The starting design was an 81-residue minibinder with three helices, set against 2-amino-4-hydroxy-6-hydroxymethyldihydropteridine diphosphokinase from an unclassified Nocardiopsis. All structures and binding effects here came from computation, not measurement.

Target, possibly one domain of the enzyme: MTVPNPISAVVGIGSNIRPERHVPAVYALLEQRFHVTASSPVYRSPAVGMPPGTGDFLNLAVELEWSGSLFELKGALESVEDLMGRRRSDTSAWVSRTVDLDILTAGDLSGSVGAFEVPHPDIEVFAHTAVPLTDLAGERIHPRLGVSYGEIAAGLDTSALVRIGALTEDGNG

Starting binder: MASEEEILRRMRQYWRAIREFFRELGVNVKSPESILEAIAKVAAELAGPDEDDDEYFDRAVGDPEELERFKERVREYLRRQ

Predicted complex (target, then binder):
């Protein structure tokens, strides 16, 4: 009777395709398929570096407990991305991906796992990745850089990032 | 009026409605994705001539009587699959 050693993984959610619909939908799907333990507020930011006419992004971070390999977690998240990519008006056609799910951190692990890296390189680059992570893990130490995620986020330009609020907070009104 | 508060309120409504669909219907279907597909299909069927399925879903989520009608139609759709 061996109990797996679960890790705490932080997963980033991003969407710029009707994100006010797709973010809550993918979050509900993650709750169904994973042991979700925490989530950050949702944030809005411009779609920098995207084609003209691209809408704003909504981003948040979700913490989950995971007992499998990171390779298996990546595959499970890719399966959720694939499900979310279906067009609502035509169930037989795939048109475009509605959400991105990225592993941001996985406990204290550092390094490449196949085609991706943990901690995720975007943490050092984009406020929309780093800031939601700090809501869950701001005092945790980046295992390669030796500084906290809060310190990393403090070095980023957050001026275009708007905090919307926590999705899971049941409304008091 | 797409204030941050109104955006958040709408997202929470969507989140609660979808969770309720998963909870109410998940026991009787093979996967949660079947429920998401049924929601999209039924919303398209119930949409008026001047609204798309997204507009219908937004309207239904904000109207308890319409939401119950919508849920009943989703259940019926899933039974015939």
């Amino acid at each position: 009777m061996t109990v797996p050693n679960p890790i705490s993984a932080v997963v980033g959610i991003g969407s710029n395709i009707r994100p006010e619909r797709h973010v809550p939908a993918v979050y509900a799907l993650l709750e169904q398929r994973f042991h979700v333990t925490a989530s950050s507020p949702v944030y809005r930011s411009p779609a920098v570096g995207m084609p003209p006419g691209t809408g704003d992004f909504l981003n948040l971070a979700v913490e989950l407990e995971w007992s499998g390999s990171l390779f298996e977690l990546k595959g499970a998240l890719e399966s959720v991305e694939d499900l979310m990519g279906r067009r609502r008006s035509d169930t037989s056609a795939w048109v475009s991906r509605t959400v991105d799910l990225d592993i941001l951190t996985a406990g204290d692990l550092s390094g490449s796992v196949g085609a991706f890296e943990v901690p995720h390189p975007d943490i050092e680059v984009f406020a929309h990745t780093a800031v939601p992570l700090t809501d869950l893990a701001g005092e945790r130490i980046h295992p390669r850089l030796g500084v906290s995620y809060g310190e990393i986020a403090a070095g980023l330009d957050t001026s275009a990032l708007v905090r919307i609020g926590a999705l899971t907070e049941d409304g008091n009104g | 009026m797409a204030s941050e508060e109104e955006i958040l309120r709408r997202m929470r409504q969507y989140w609660r409605a979808i969770r309720e669909f998963f909870r109410e219907l998940g026991v009787n279907v093979k996967s949660p994705e079947s429920i998401l597909e049924a929601i999209a299909k039924v919303a398209a069927e119930l949409a008026g001539p001047d609204e798309d399925d997204d507009e219908y879903f937004d309207r239904a989520v904000g109207d308890p009587e319409e939401l119950e009608r919508f849920k009943e139609r989703v259940r019926e759709y899933l039974r015939r699959q």

The binder's first helix made most of the contacts, laying Met11, Trp15, Ile18 and Phe22 along the target's helical stretch from Glu20 to Gln32. Its second helix set Leu36 against the target's Leu29, and its third brought aspartates to the target's Arg18, Arg21 and Arg88. Every swap below was in the binder, and the baseline means the best design up to that point.

The first trial combined p.Arg12Tyr, p.Phe22Leu and p.Lys41Phe, and predicted binding was lower. Arg12 had formed a salt bridge with the target's Glu169 and a hydrogen bond to its Ala166 backbone, whereas tyrosine only grazed that loop. Leu22 kept the target's Ala28 but lost Leu29 and Gln32. Position 41 had no lasting contact either way. Either loss could have mattered.

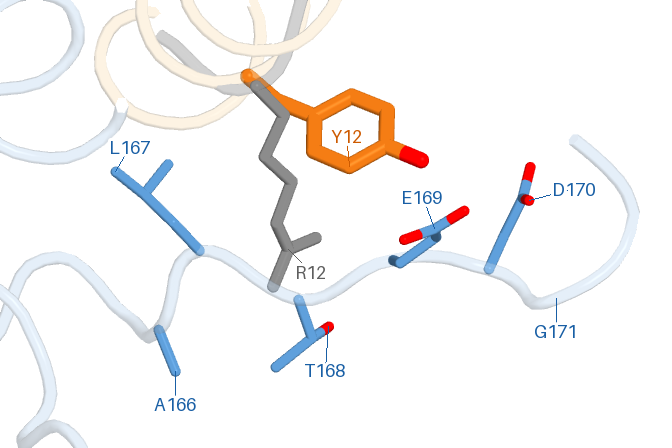
Swap p.Arg12Tyr near the target's Ala166 to Gly171, with the old side chain gray, the new one orange and target residues blue. Throughout, dashed lines are the polar contacts of just the one model drawn; the discussion ignores those that don't recur across predictions.

For p.Met11Trp, p.Arg19Asn and p.Asp53Glu together, the computed verdict was sharply reduced binding. No reliable bound arrangement emerged, so there were no new contacts to inspect. Met11 had nestled among the target's Glu20, Pro24, Val42 and Leu58, while Arg19 and Asp53 had paired with its Glu31 and Arg88. Tryptophan may have been too bulky, though this trial could not isolate it.

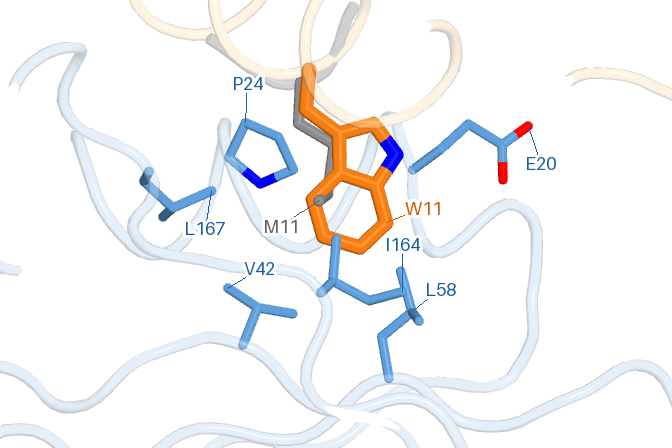
Swap p.Met11Trp among the target's Glu20, Pro24, Val42 and Leu58.

The trio p.Ile18Val, p.Asp53Asn and p.Phe57Tyr brought a predicted loss in complex formation. The shorter Val18 still touched the target's Ala28 but no longer Ala25. Neutral Asn53 gave up the salt bridge to the target's Arg88, and the binder's Asp54 lost its own. Tyr57 gained contact with the target's Arg21, apparently too little to compensate.

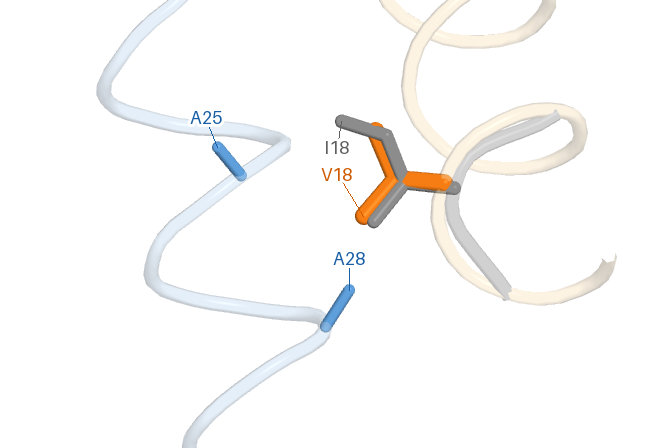
Swap p.Ile18Val beside the target's Ala25 and Ala28.

With p.Glu4Asp, p.Tyr14Ala and p.Ala40Asp, modelled binding surpassed the baseline's, and all three were carried forward. Asp4 kept the salt bridge to the target's Arg44 while losing Val162, and Ala14 kept the target's Pro24 while letting go of Arg21. On the second helix, Ala40 had merely rested against the target's Arg88, but Asp40 formed salt bridges with Arg21 and Arg87. An acid between two arginines was a plausible source of the gain, although it was never tested alone.

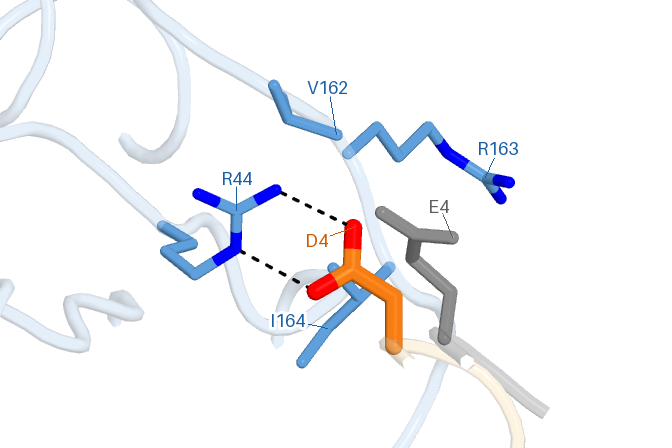
Swap p.Glu4Asp near the target's Arg44, Val162 and Ile164.

For p.Ile39Val, expected binding held steady, and the baseline stayed. This second-helix isoleucine had only brushed the target's Arg21, and valine made no lasting contact, so there was probably little to lose.

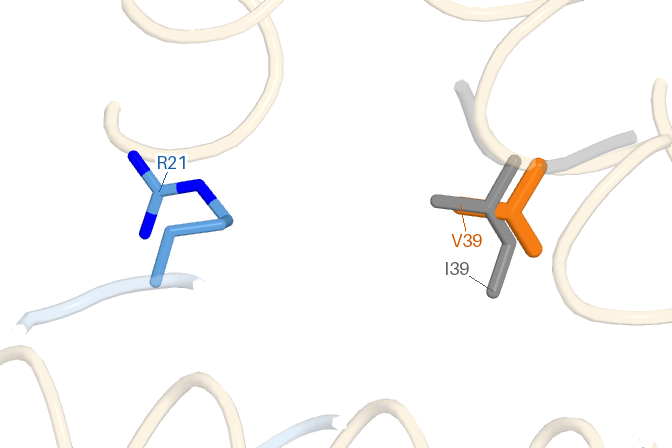
Swap p.Ile39Val near the target's Arg21.

The predicted verdict on p.Leu36Asn was reduced binding. Leucine had packed against the target's Leu29 and Arg87, with a backbone hydrogen bond to the latter. Asparagine only skimmed the target's Arg21, Leu83 and Met84. The site seemed to need a greasy side chain with leucine's reach.

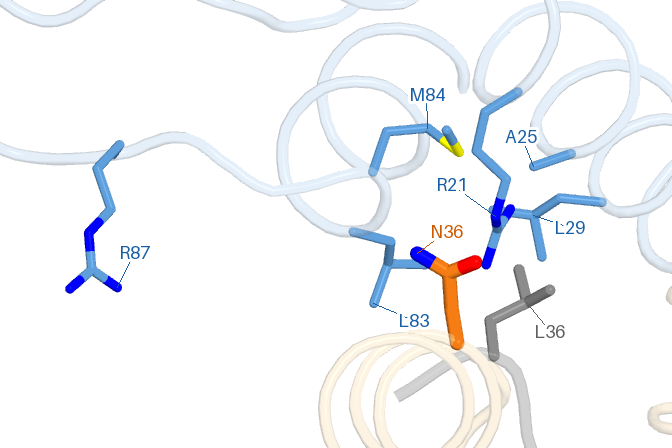
Swap p.Leu36Asn among the target's Leu29, Leu83, Met84 and Arg87.

Swapping in p.Arg19Lys made no real difference to the computed complex, and it was not kept. Arginine's salt bridge with the target's Glu31 gave way to faint contacts with Ala28 and Glu31. That particular bridge looked dispensable, at least while the positive charge remained.

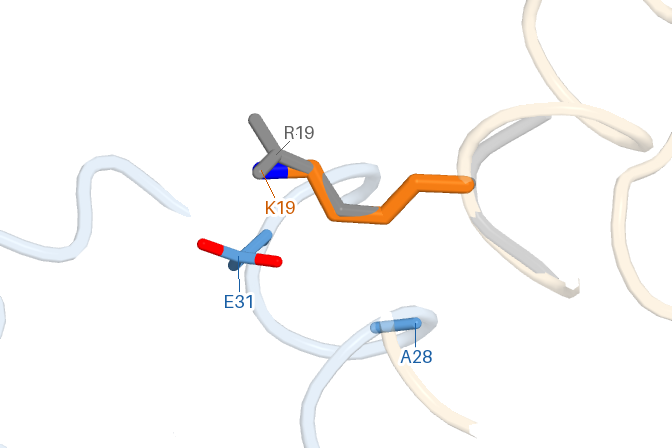
Swap p.Arg19Lys beside the target's Ala28 and Glu31.

Predicted binding by the p.Glu33Gln variant resembled that of the baseline, which stayed. Glutamine still lay against the target's Leu83 but lost glutamate's contact with Leu29 and its salt bridge to Arg33. Charge pairs exposed to water often contribute little, which may have been the case here.

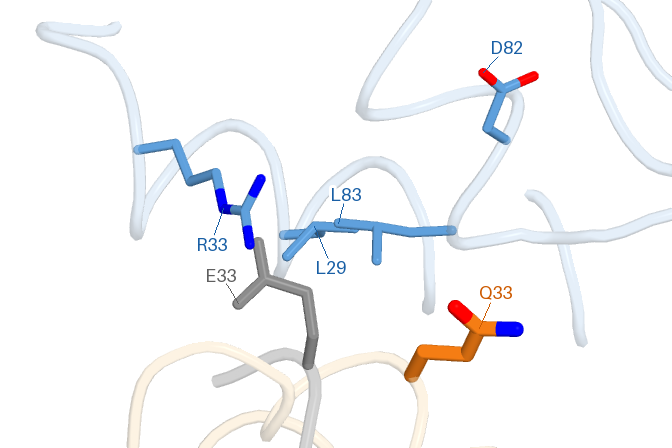
Swap p.Glu33Gln near the target's Leu29, Arg33 and Leu83.

For p.Phe22Tyr, p.Leu36Val and p.Phe57Tyr together, modelled binding was lower. Tyr22 kept phenylalanine's contacts with the target's Ala28 and Gln32 and added Leu29, while residue 57 stayed on the target's Arg21. Val36, however, lost the target's Leu29 and Arg87 and just grazed Met84. Given the asparagine result, shortening Leu36 was the likeliest cause.

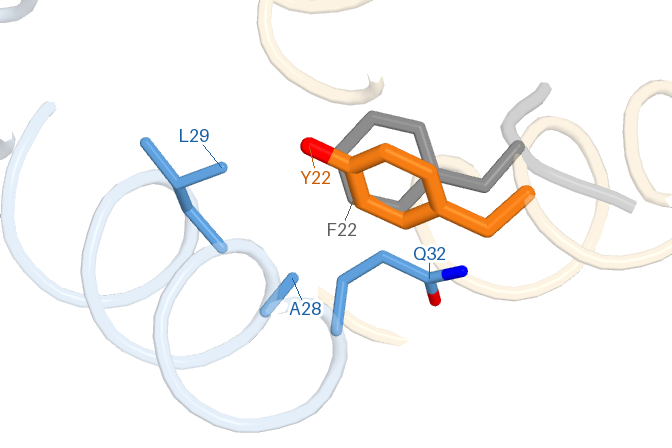
Swap p.Phe22Tyr against the target's Ala28, Leu29 and Gln32.

The computed verdict on p.Val29Gly was improved binding, and it joined the baseline. Neither residue made lasting contact with the target from this binder loop, and nearby packing actually thinned, so the contacts did not explain the gain. Glycine may have eased the turn between the first two helices.

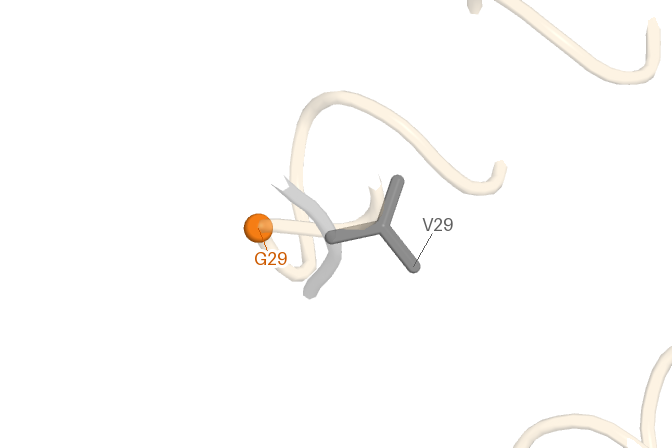
Swap p.Val29Gly, with no target residue close enough to draw.

With p.Leu8Val, complex formation was predicted to be much the same, and leucine stayed. Both side chains packed from the first helix onto the target's strand at Ile164 and Gly165, so a smaller hydrophobic residue seemed sufficient.

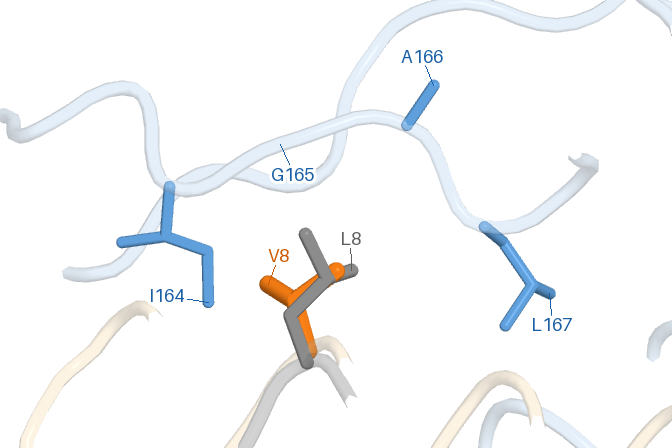
Swap p.Leu8Val beside the target's Ile164 and Gly165.

Expected binding by the p.Lys41Leu variant matched the baseline's, and the swap was set aside. Neither residue engaged the target from this spot on the second helix, suggesting that the first trial's loss had come from its other swaps.

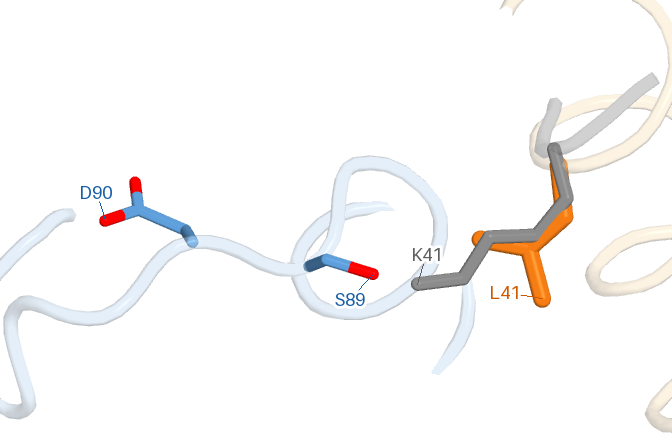
Swap p.Lys41Leu with the target's Ser89 and Asp90.

For the combination of p.Glu33Ile, p.Asp40Thr and p.Asp54Trp, predicted binding fell. Ile33 added the target's Leu29 to its contact with Leu83. But Thr40 lost the salt bridges to the target's Arg21 and Arg87, and Trp54 traded bridges to Arg18, Arg21 and Arg87 for packing on Glu20 and Arg21. Stripping two acids from that arginine cluster probably outweighed the new packing.

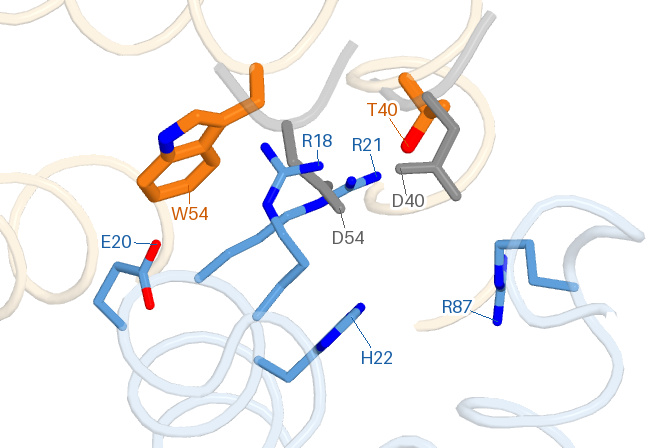
Swaps p.Asp54Trp and p.Asp40Thr by the target's Arg18, Glu20, Arg21 and Arg87.

The modelled verdict on p.Met11His was greatly reduced binding. Histidine kept the target's Glu20, Pro24 and Leu58 and added Val23 and Leu167, but lost Val42. A rigid, polar ring presumably suited this largely hydrophobic pocket less than flexible methionine did, a reading consistent with the earlier trial containing tryptophan.

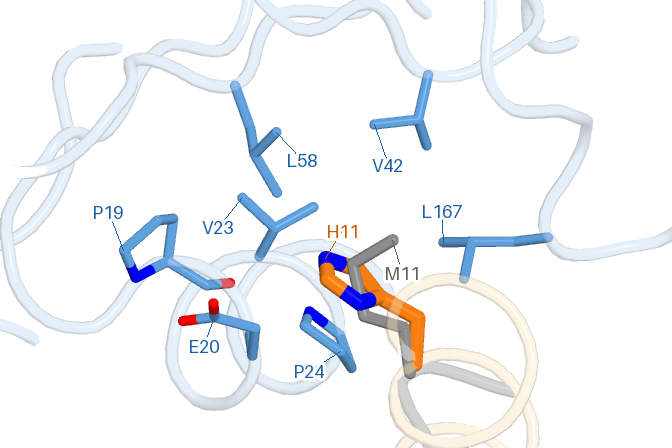
Swap p.Met11His among the target's Val23, Pro24, Val42, Leu58 and Leu167.

The swap p.Asp58Leu brought a predicted gain in complex formation and was carried forward. On the third helix, aspartate had hardly reached the target's Arg21, whereas leucine packed against both Glu20 and Arg21. It may have covered the hydrocarbon stems of those side chains while removing a negative charge near Glu20. The salt bridge to the target's Arg18 also passed from the binder's Asp54 to Asp52.

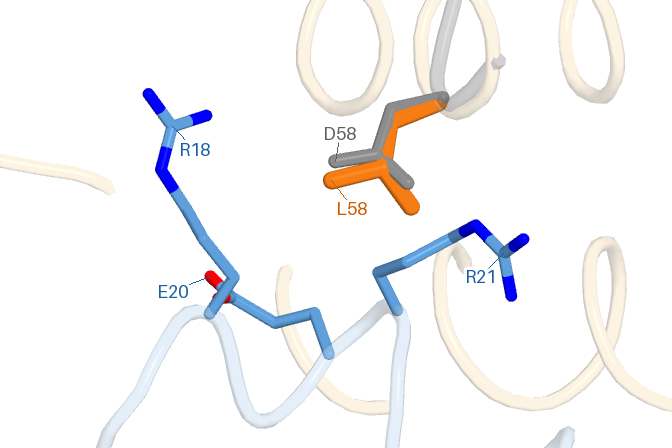
Swap p.Asp58Leu beside the target's Arg18, Glu20 and Arg21.

Computed binding by the p.Lys41Glu variant was on a par with the baseline's, so lysine stayed. Reversing the charge created no lasting target contact at position 41. Elsewhere, the binder's Leu36 picked up the target's Leu83, and Asp40 lost its bridge to Arg87.

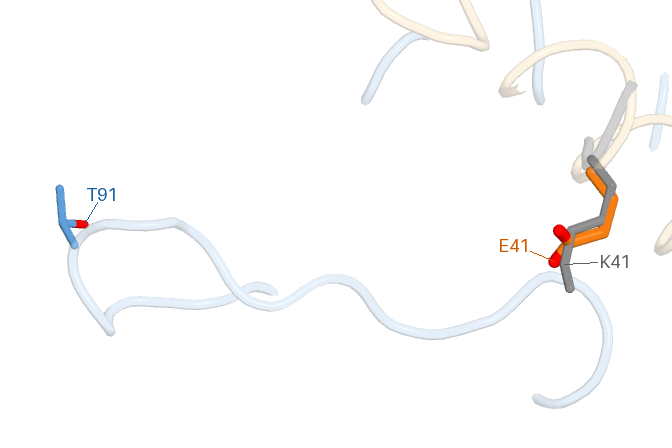
Swap p.Lys41Glu with the target's Thr91.

The best design overall carried p.Glu4Asp, p.Tyr14Ala, p.Val29Gly, p.Ala40Asp and p.Asp58Leu. It was predicted to bind far better than the start, with a confidently modelled interface.

Final binder: MASDEEILRRMRQAWRAIREFFRELGVNGKSPESILEAIDKVAAELAGPDEDDDEYFLRAVGDPEELERFKERVREYLRRQ

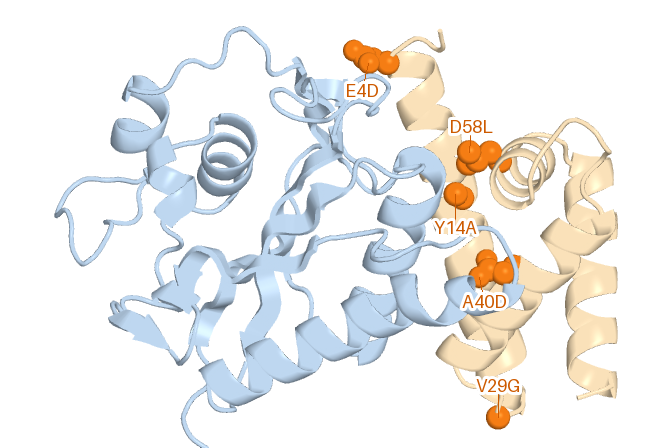
The final complex, with the target pale blue, the binder pale orange and side chains that differ from the start as orange spheres.

For this target, the predictions favored hydrophobic packing flanked by well-placed charges. The clearest preferences in the binder were flexible methionine at 11, in the pocket lined by the target's Pro24, Val42 and Leu58; leucine at 36, against its Leu29 and Arg87; and leucine at 58, over its Glu20 and Arg21. Glycine was preferred at loop position 29. Combined swaps gave weaker support for acids at 40, 53 and 54 facing the target's arginine cluster, and for keeping Arg12, Ile18 and Phe22. The binder's Trp15 made broad contacts but was never varied.

Positions 8, 19, 33 and 39 tolerated conservative swaps, and 41 accepted very different side chains. The predictions argued against putting a ring at 11, a shorter or polar residue at 36, or neutral replacements for the acids that paired with the target's arginine cluster.